# Shaping a minibinder against a muconolactone isomerase domain protein

The target was a bacterial muconolactone isomerase domain-containing protein, and the sequence used may represent just one domain of it. Its binding site spanned helices, strands and loops, mixing hydrophobic side chains with polar and acidic ones.

Target sequence: MRVMLKATLDTEKGNEAIRGGKMPQIMQEAMEKLKPEAAYFGPAGGRRTCFLVFDMQESSQMPPALEPFFTDLSAEIEVFPIMNSDDLQKGLSQLR

Starting minibinder, 64 residues: MSEKNKRAYIRMLQGLLAELDRMKQLLLAVAEEQGDEEGKAAILAINERDVSQVERHIEEVRNQ

The two are predicted to dock like this:
């Protein structure tokens, strides 16, 4: 199933992670473990926000990648299904 | 995993269940409008598979 993961970072914890040099490591580990097809960083609502689009075959894929987000970044995480333009064109059988 | 992180994971996974239900309702409405009964059956089957897998994961987190 194609999902979007939206991680909104705690401002103070994000500042600490940048100053301590941990932010690149946390993001690199998430990329390696989730293998997202697309990843975006930007300020949403004035907070550092990460958007990852990946194929979630099992939700149990997420804990190893997300542990530093919760522990080091005090992140608020939302996950929801999405469709790209190809999925939408192929119709409903492509919701995986 | 700490108890704080367990609660954060469960909250995230419960949110995912809610979004799966919303996606199901959207797709069922489109299939109904198109008179696509085969599409409705596929939507329900895929949703049930994905929900069941997420529900099992929630239970596993609770038991850690």
């Amino acid at each position: 199933m194609r999902v979007m993961l939206k991680a909104t970072l705690d401002t103070e914890k994000g500042n600490e992670a940048i100053r301590g040099g941990k932010m690149p490591q946390i993001m690199q580990e998430a990329m390696e473990k989730l293998k997202p097809e697309a990843a975006y960083f930007g300020p949403a609502g004035g907070r550092r926000t990460c958007f990852l689009v990946f194929d979630m075959q099992e939700s149990s894929q997420m804990p190893p990648a997300l542990e530093p987000f919760f522990t080091d970044l005090s992140a608020e995480i939302e996950v929801f299904p999405i469709m790209n333009s190809d999925d939408l064109q192929k119709g409903l059988s492509q919701l995986r | 995993m700490s108890e704080k992180n367990k609660r954060a994971y469960i909250r995230m996974l419960q949110g995912l269940l809610a979004e799966l239900d919303r996606m199901k309702q959207l797709l069922l409405a489109v299939a109904e409008e198109q008179g696509d009964e085969e599409g409705k059956a596929a939507i329900l089957a895929i949703n049930e598979r994905d929900v069941s897998q997420v529900e099992r994961h929630i239970e596993e987190v609770r038991n850690q």

The binder's first helix lay across target Pro63, Leu66 and Phe70 and along the strand from Ile77 to Pro81. Its second helix met the target loop around Glu58 and Ser59.

All structures and binding effects described here were computed, not measured. Each step made one or two swaps in the parent, the best binder so far.

## 1. Tyr9 to Trp and Leu13 to Asn

Swapping Tyr9 to Trp and Leu13 to Asn put the design far behind in the prediction. In the parent's first helix, Tyr9 rested against target Pro63 and Phe70, while Leu13 only grazed target Ser59 and Met62. The variant could not be placed reliably. A bulkier ring or a poorer helix former might have been responsible, and neither swap was kept.

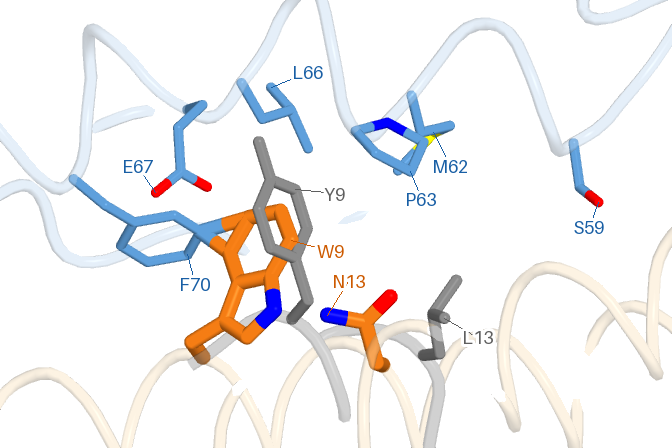
Tyr9 to Trp and Leu13 to Asn near target Met62, Pro63 and Phe70, with old side chains gray, new ones orange and target residues blue. Throughout, dashed lines are the polar contacts of just the one model drawn; only those that persist from model to model count as bonds in the text.

## 2. Ala8 to Arg

Changing Ala8 to Arg was predicted to be beneficial. The alanine had touched target Phe70 from the first helix. Arginine kept that contact and added a hydrogen bond to the same residue's backbone, so its long stem and donor-rich tip probably both contributed. This design became the parent.

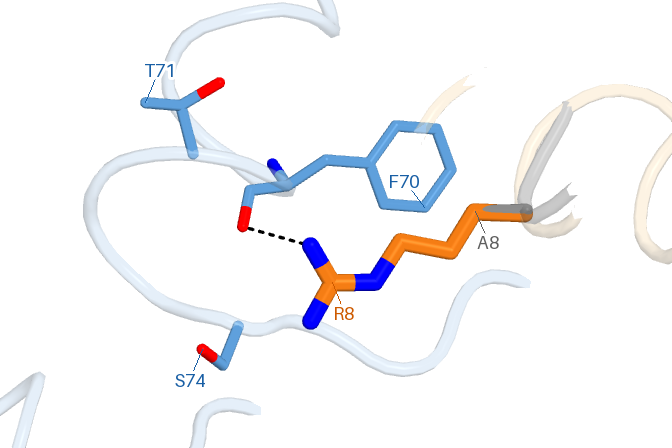
Ala8 to Arg beside target Phe70, Thr71 and Ser74.

## 3. Tyr9 to Met and Glu19 to Arg

With Tyr9 to Met and Glu19 to Arg, the design was less likely to bind, by the model. Methionine still touched target Pro63, Leu66 and Phe70 but lacked tyrosine's hydrogen bonds to Pro63 and Glu67. Further along the helix, Arg19 gained a salt bridge with target Glu78. The binder also shifted, and its Arg8 lost the backbone hydrogen bond. The losses apparently outweighed the new charge pair, and the parent stayed.

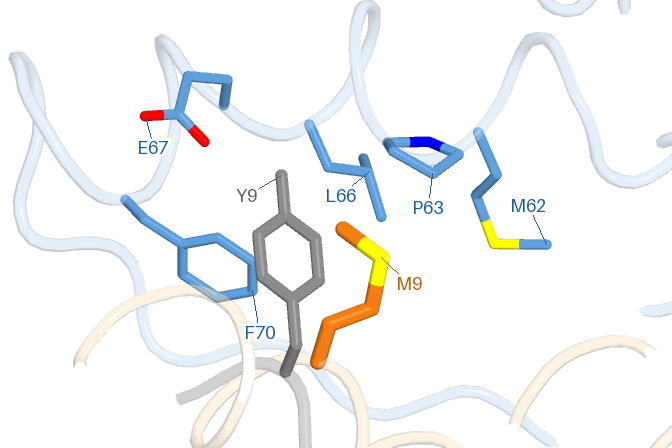
Tyr9 to Met among target Pro63, Leu66, Glu67 and Phe70.

## 4. Asn5 to Lys and Leu20 to Ile

The pairing of Asn5 to Lys with Leu20 to Ile was predicted to be strongly deleterious and was dropped. Early in the first helix, Asn5 had hydrogen-bonded to target Glu67 and Thr71, while Leu20 had lain against target Met1 and Pro81. No dependable bound arrangement emerged, so the cost could not be traced to lysine's length or isoleucine's branching.

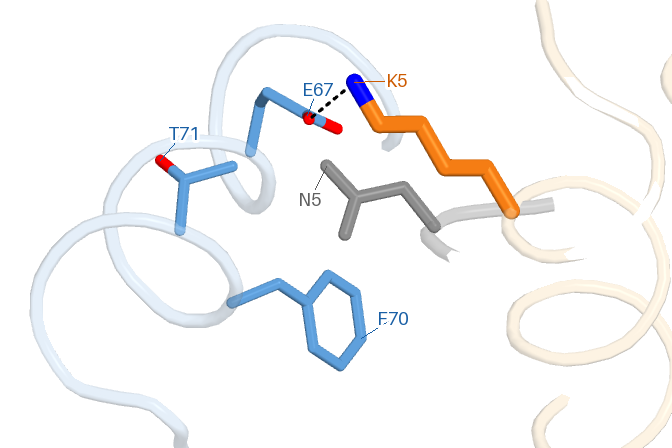
Asn5 to Lys near target Glu67, Phe70 and Thr71.

## 5. Met23 to Arg and Ile46 to Thr

Met23 to Arg, made with Ile46 to Thr, came out level in the prediction. Binder position 23 kept target Pro81 but lost Met83, and position 46, in the second helix, let go of target Leu95. The binder moved, and its Tyr9 gave up its hydrogen bonds. New contacts with target Met62, Pro63 and Phe70 may have compensated. The parent was retained.

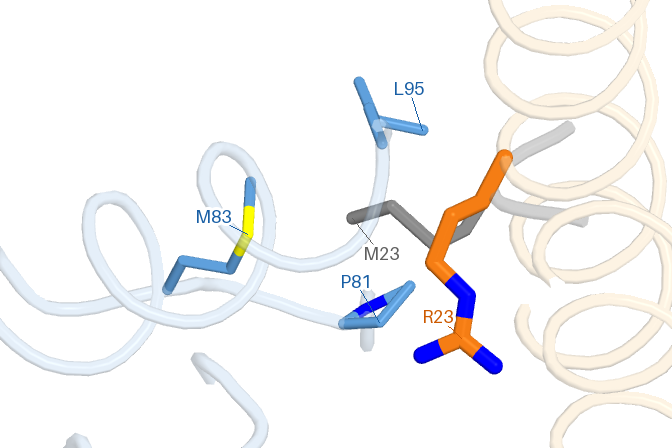
Met23 to Arg with target Pro81, Met83 and Leu95.

## 6. Leu13 to Phe

The single swap of Leu13 to Phe came out behind in the prediction and was discarded. Leucine had hardly reached the target, whereas phenylalanine pressed against target Met56 and Met62. The contacts did not explain the result, a reminder that added hydrophobic contact need not improve a design.

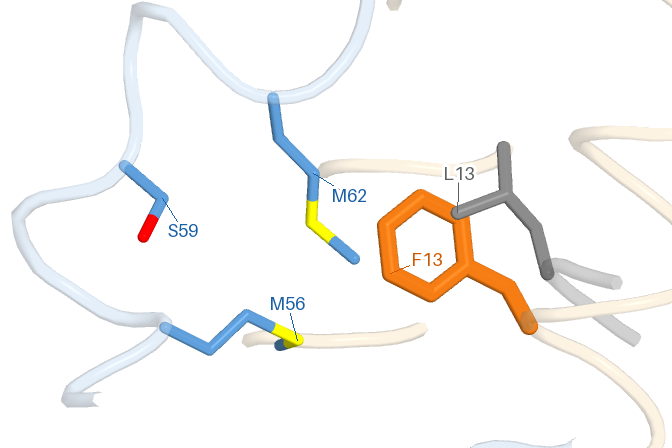
Leu13 to Phe facing target Met56, Ser59 and Met62.

## 7. Gln53 to Val

In the second helix, Gln53 to Val was predicted to be neutral. Glutamine had hydrogen-bonded to target Ser59 and leaned on Glu58, while the short, nonpolar valine merely brushed the surface. The binder shifted, trading its Tyr9 hydrogen bonds for other contacts with target Pro63, Glu67 and Phe70. The bonds to Ser59 therefore seemed replaceable, though the parent did not change.

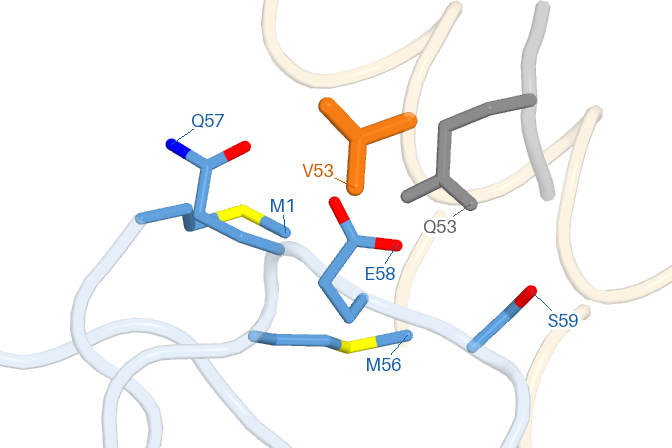
Gln53 to Val near target Met56, Gln57, Glu58 and Ser59.

## 8. Met23 to Gln and His57 to Met

Together, Met23 to Gln and His57 to Met made the design more likely to bind, by the model. Binder Gln23 held target Pro81 but not Met83. In the second helix, His57 had hydrogen-bonded to target Ser59 and touched Ser60 and Pro63; methionine instead settled against target Met56 and Glu58. Binder Tyr9 lost its hydrogen bonds but reached target Met62.

A flexible, nonpolar side chain plausibly suited the surface by target Met56, although neither swap was tested alone. Both were carried forward.

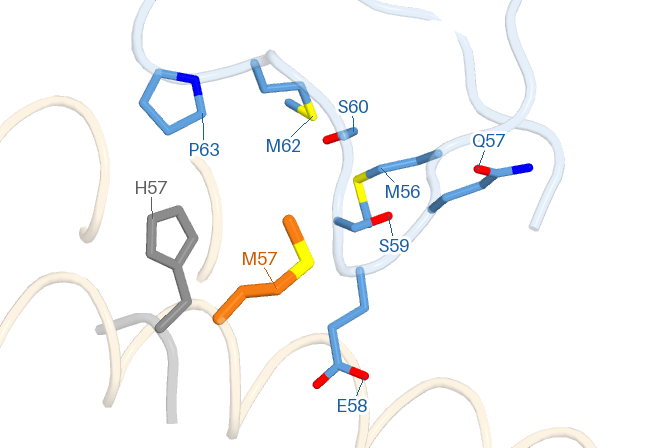
His57 to Met alongside target Met56, Glu58, Ser59 and Pro63.

## 9. Asn5 to Glu and Tyr9 to His

After Asn5 to Glu and Tyr9 to His, the design fell far behind in the prediction. Glutamate lost asparagine's hydrogen bonds and brought a negative charge close to target Glu67. Histidine kept target Pro63 and Leu66 but no longer reached Met62 or Phe70. Repulsion and reduced hydrophobic cover were both plausible causes, and the pair was rejected.

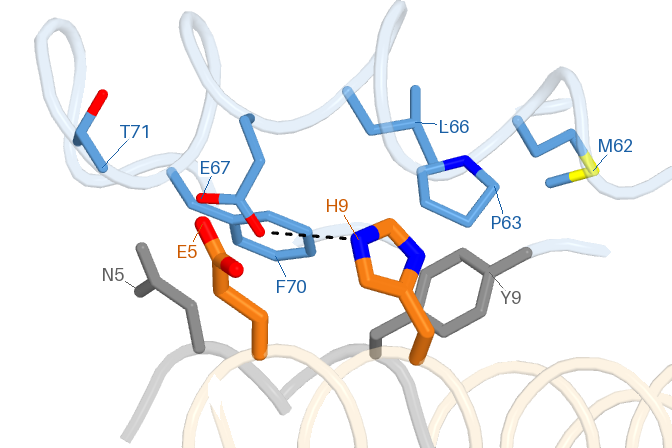
Asn5 to Glu and Tyr9 to His by target Pro63, Leu66, Glu67 and Phe70.

## 10. Glu19 to Ile and Gln53 to Asn

Combining Glu19 to Ile with Gln53 to Asn was predicted to be deleterious, so the parent stood. Isoleucine touched target Phe80 and Pro81, as glutamate had. Asparagine, one carbon shorter than glutamine, lost a hydrogen bond to the backbone of target Met56 and a contact with Glu58. Shorter reach may have mattered, but other contacts also disappeared, including that of binder Gln23 with target Pro81.

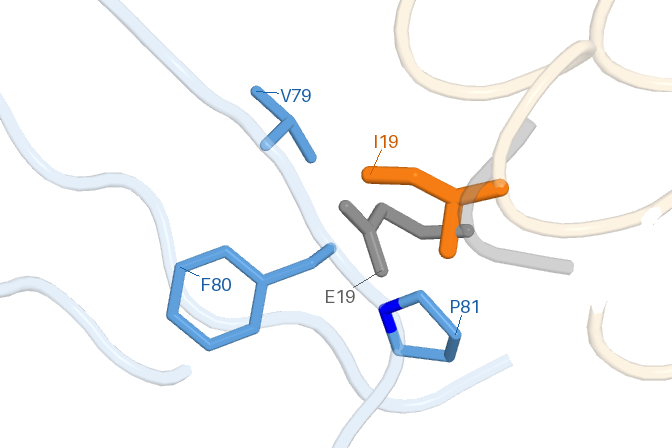
Glu19 to Ile over target Val79, Phe80 and Pro81.

## 11. Glu19 to Asp

Shortening Glu19 to Asp left the design about as likely to bind, by the model. Aspartate preserved the charge and the contacts with target Phe80 and Pro81, which probably explained the tie. Binder Asp36 lost touch with target Leu95 at no evident cost. The swap was not adopted.

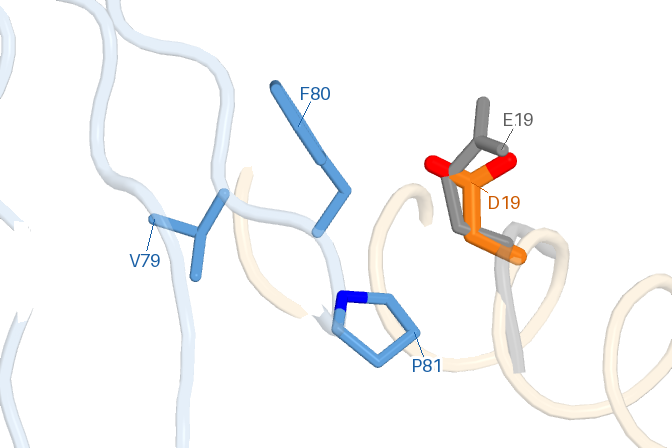
Glu19 to Asp next to target Val79, Phe80 and Pro81.

## 12. Leu16 to Met and Ala29 to Asp

Leu16 to Met and Ala29 to Asp, both in the first helix, came out far behind in the prediction and were set aside. Methionine kept target Met56 and Val79 but exchanged Phe80 for target Met1, and binder Glu19 and Leu20 each lost a contact. Position 29 had no stable target contact before or after. Leucine's shape may have fitted better, or aspartate may have weakened the helix.

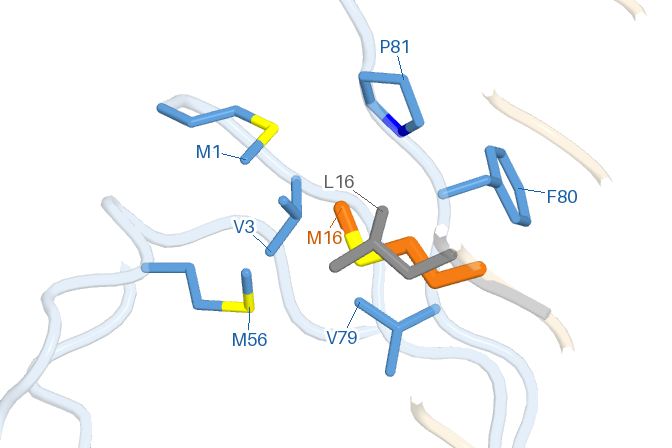
Leu16 to Met among target Met1, Met56, Val79 and Phe80.

## 13. Met12 to Trp and Gln23 to Phe

Swapping Met12 to Trp and Gln23 to Phe made binding far less likely, by the model. Binder Met12 had nestled among target Leu66, Ile77 and Val79, and binder Gln23 had touched target Pro81. Tryptophan may have been too large for its space, but without a trustworthy bound structure this remained a guess. Neither swap survived.

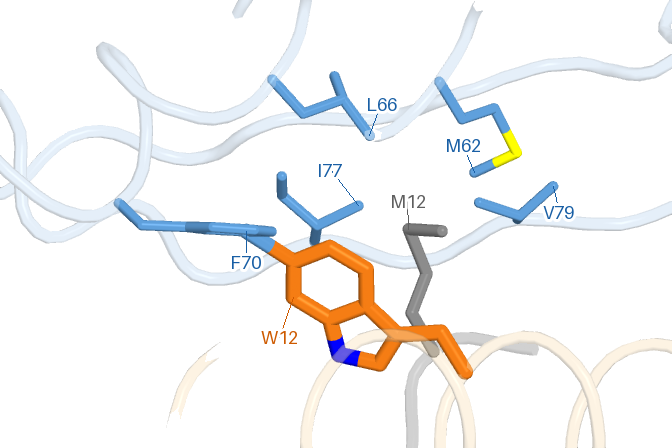
Met12 to Trp amid target Leu66, Ile77 and Val79.

## 14. Met1 to Arg and Gln53 to His

The binder swaps Met1 to Arg and Gln53 to His were predicted to be deleterious. At the binder's tip, arginine gave up methionine's contact with target Pro63. Histidine hydrogen-bonded to the target backbone at Gln57 instead of Met56, and both it and binder Arg56 lost contact with target Glu58. Either change could have been costly, and the parent remained.

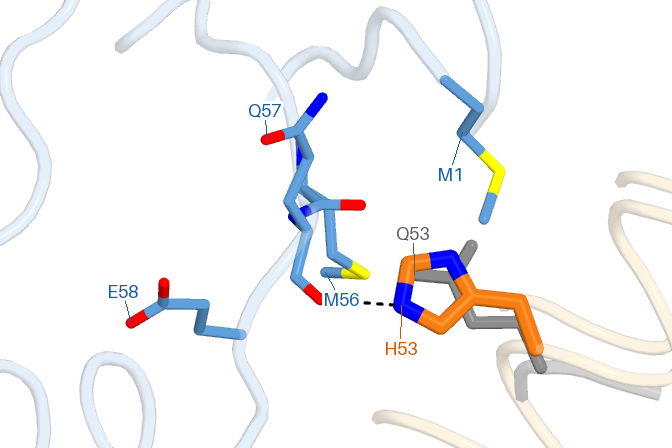
Gln53 to His near target Met56, Gln57 and Glu58.

## 15. Glu19 to Arg and Arg22 to Glu

Two charge reversals, Glu19 to Arg and Arg22 to Glu, came out ahead in the prediction and were kept. Binder Arg19 retained target Phe80 and Pro81 while adding a salt bridge to Glu78 and a hydrogen bond to the Val79 backbone. Binder Leu16 also reached target Pro81.

Position 22 made no lasting target contact, but a glutamate one turn from Arg19 might have steadied it. Arg19 had also appeared in step 3, with a different parent and companion swap, so its value could not be separated from its context.

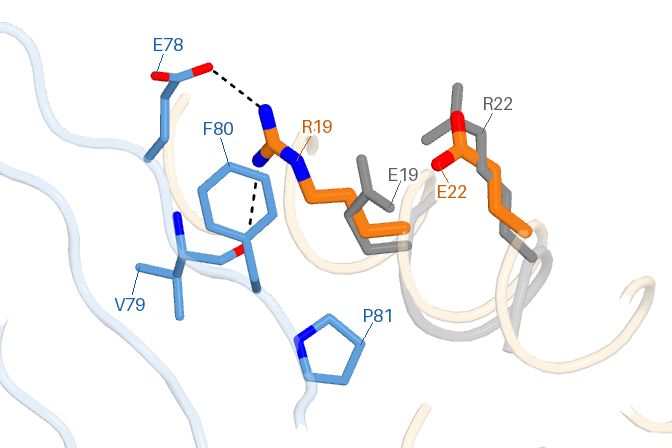
Glu19 to Arg and Arg22 to Glu with target Glu78, Val79, Phe80 and Pro81.

## 16. Arg8 to Trp and Met12 to Val

Arg8 to Trp and Met12 to Val, a turn apart on the binder's first helix, were together predicted to be strongly deleterious. Tryptophan spread over target Leu66, Phe70 and Ile77 but gave up arginine's hydrogen bond to the Phe70 backbone. The shorter valine still touched target Ile77 and Val79 but fell short of Leu66. Elsewhere, binder Tyr9 lost target Phe70 and binder Leu16 lost target Pro81. The missing bond and an underfilled space at position 12 could each have contributed, and the parent was kept.

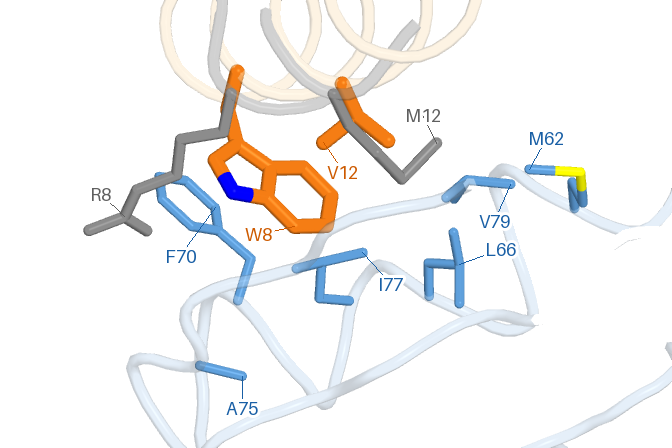
Arg8 to Trp and Met12 to Val near target Leu66, Phe70, Ile77 and Val79.

## The resulting design

Step 15 gave the best design, far ahead of the start in the prediction and with a confidently modelled interface. It carried Ala8 to Arg, Glu19 to Arg, Arg22 to Glu, Met23 to Gln and His57 to Met.

Final sequence: MSEKNKRRYIRMLQGLLARLDEQKQLLLAVAEEQGDEEGKAAILAINERDVSQVERMIEEVRNQ

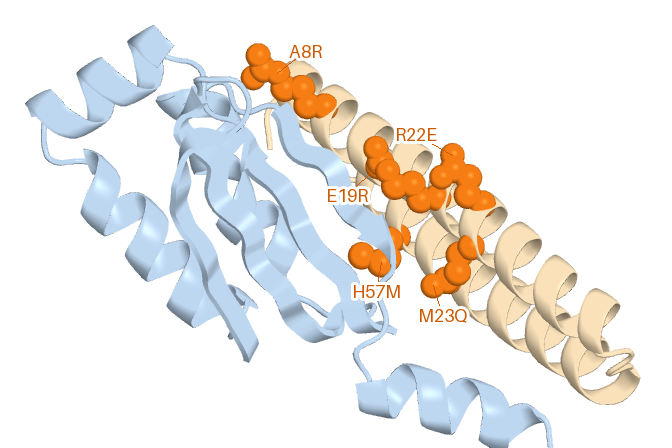
The final complex, with the target pale blue, the binder pale orange and side chains that differ from the start as orange spheres.

## What the predictions favored

The predictions favored a hydrophobic stripe on the binder's first helix: Tyr9 against the target helix around Pro63 and Phe70, Met12 between that helix and the strand, and Leu16 and Leu20 over the strands. Polar groups flanked it, with binder Asn5 bonding to target Glu67 and Thr71, binder Arg8 to the target Phe70 backbone, and binder Arg19, accompanied by Glu22, to target Glu78. On the second helix, nonpolar Met57 was favored in combination with Gln23 on the first, while position 53 tolerated valine.

The predictions disfavored phenylalanine at binder position 13 and every design that replaced Asn5, Arg8, Tyr9, Met12, Leu16 or Leu20, although those replacements all came in pairs. The likeliest things to avoid were an acid beside target Glu67 and side chains that overfilled or underfilled the hydrophobic stripe.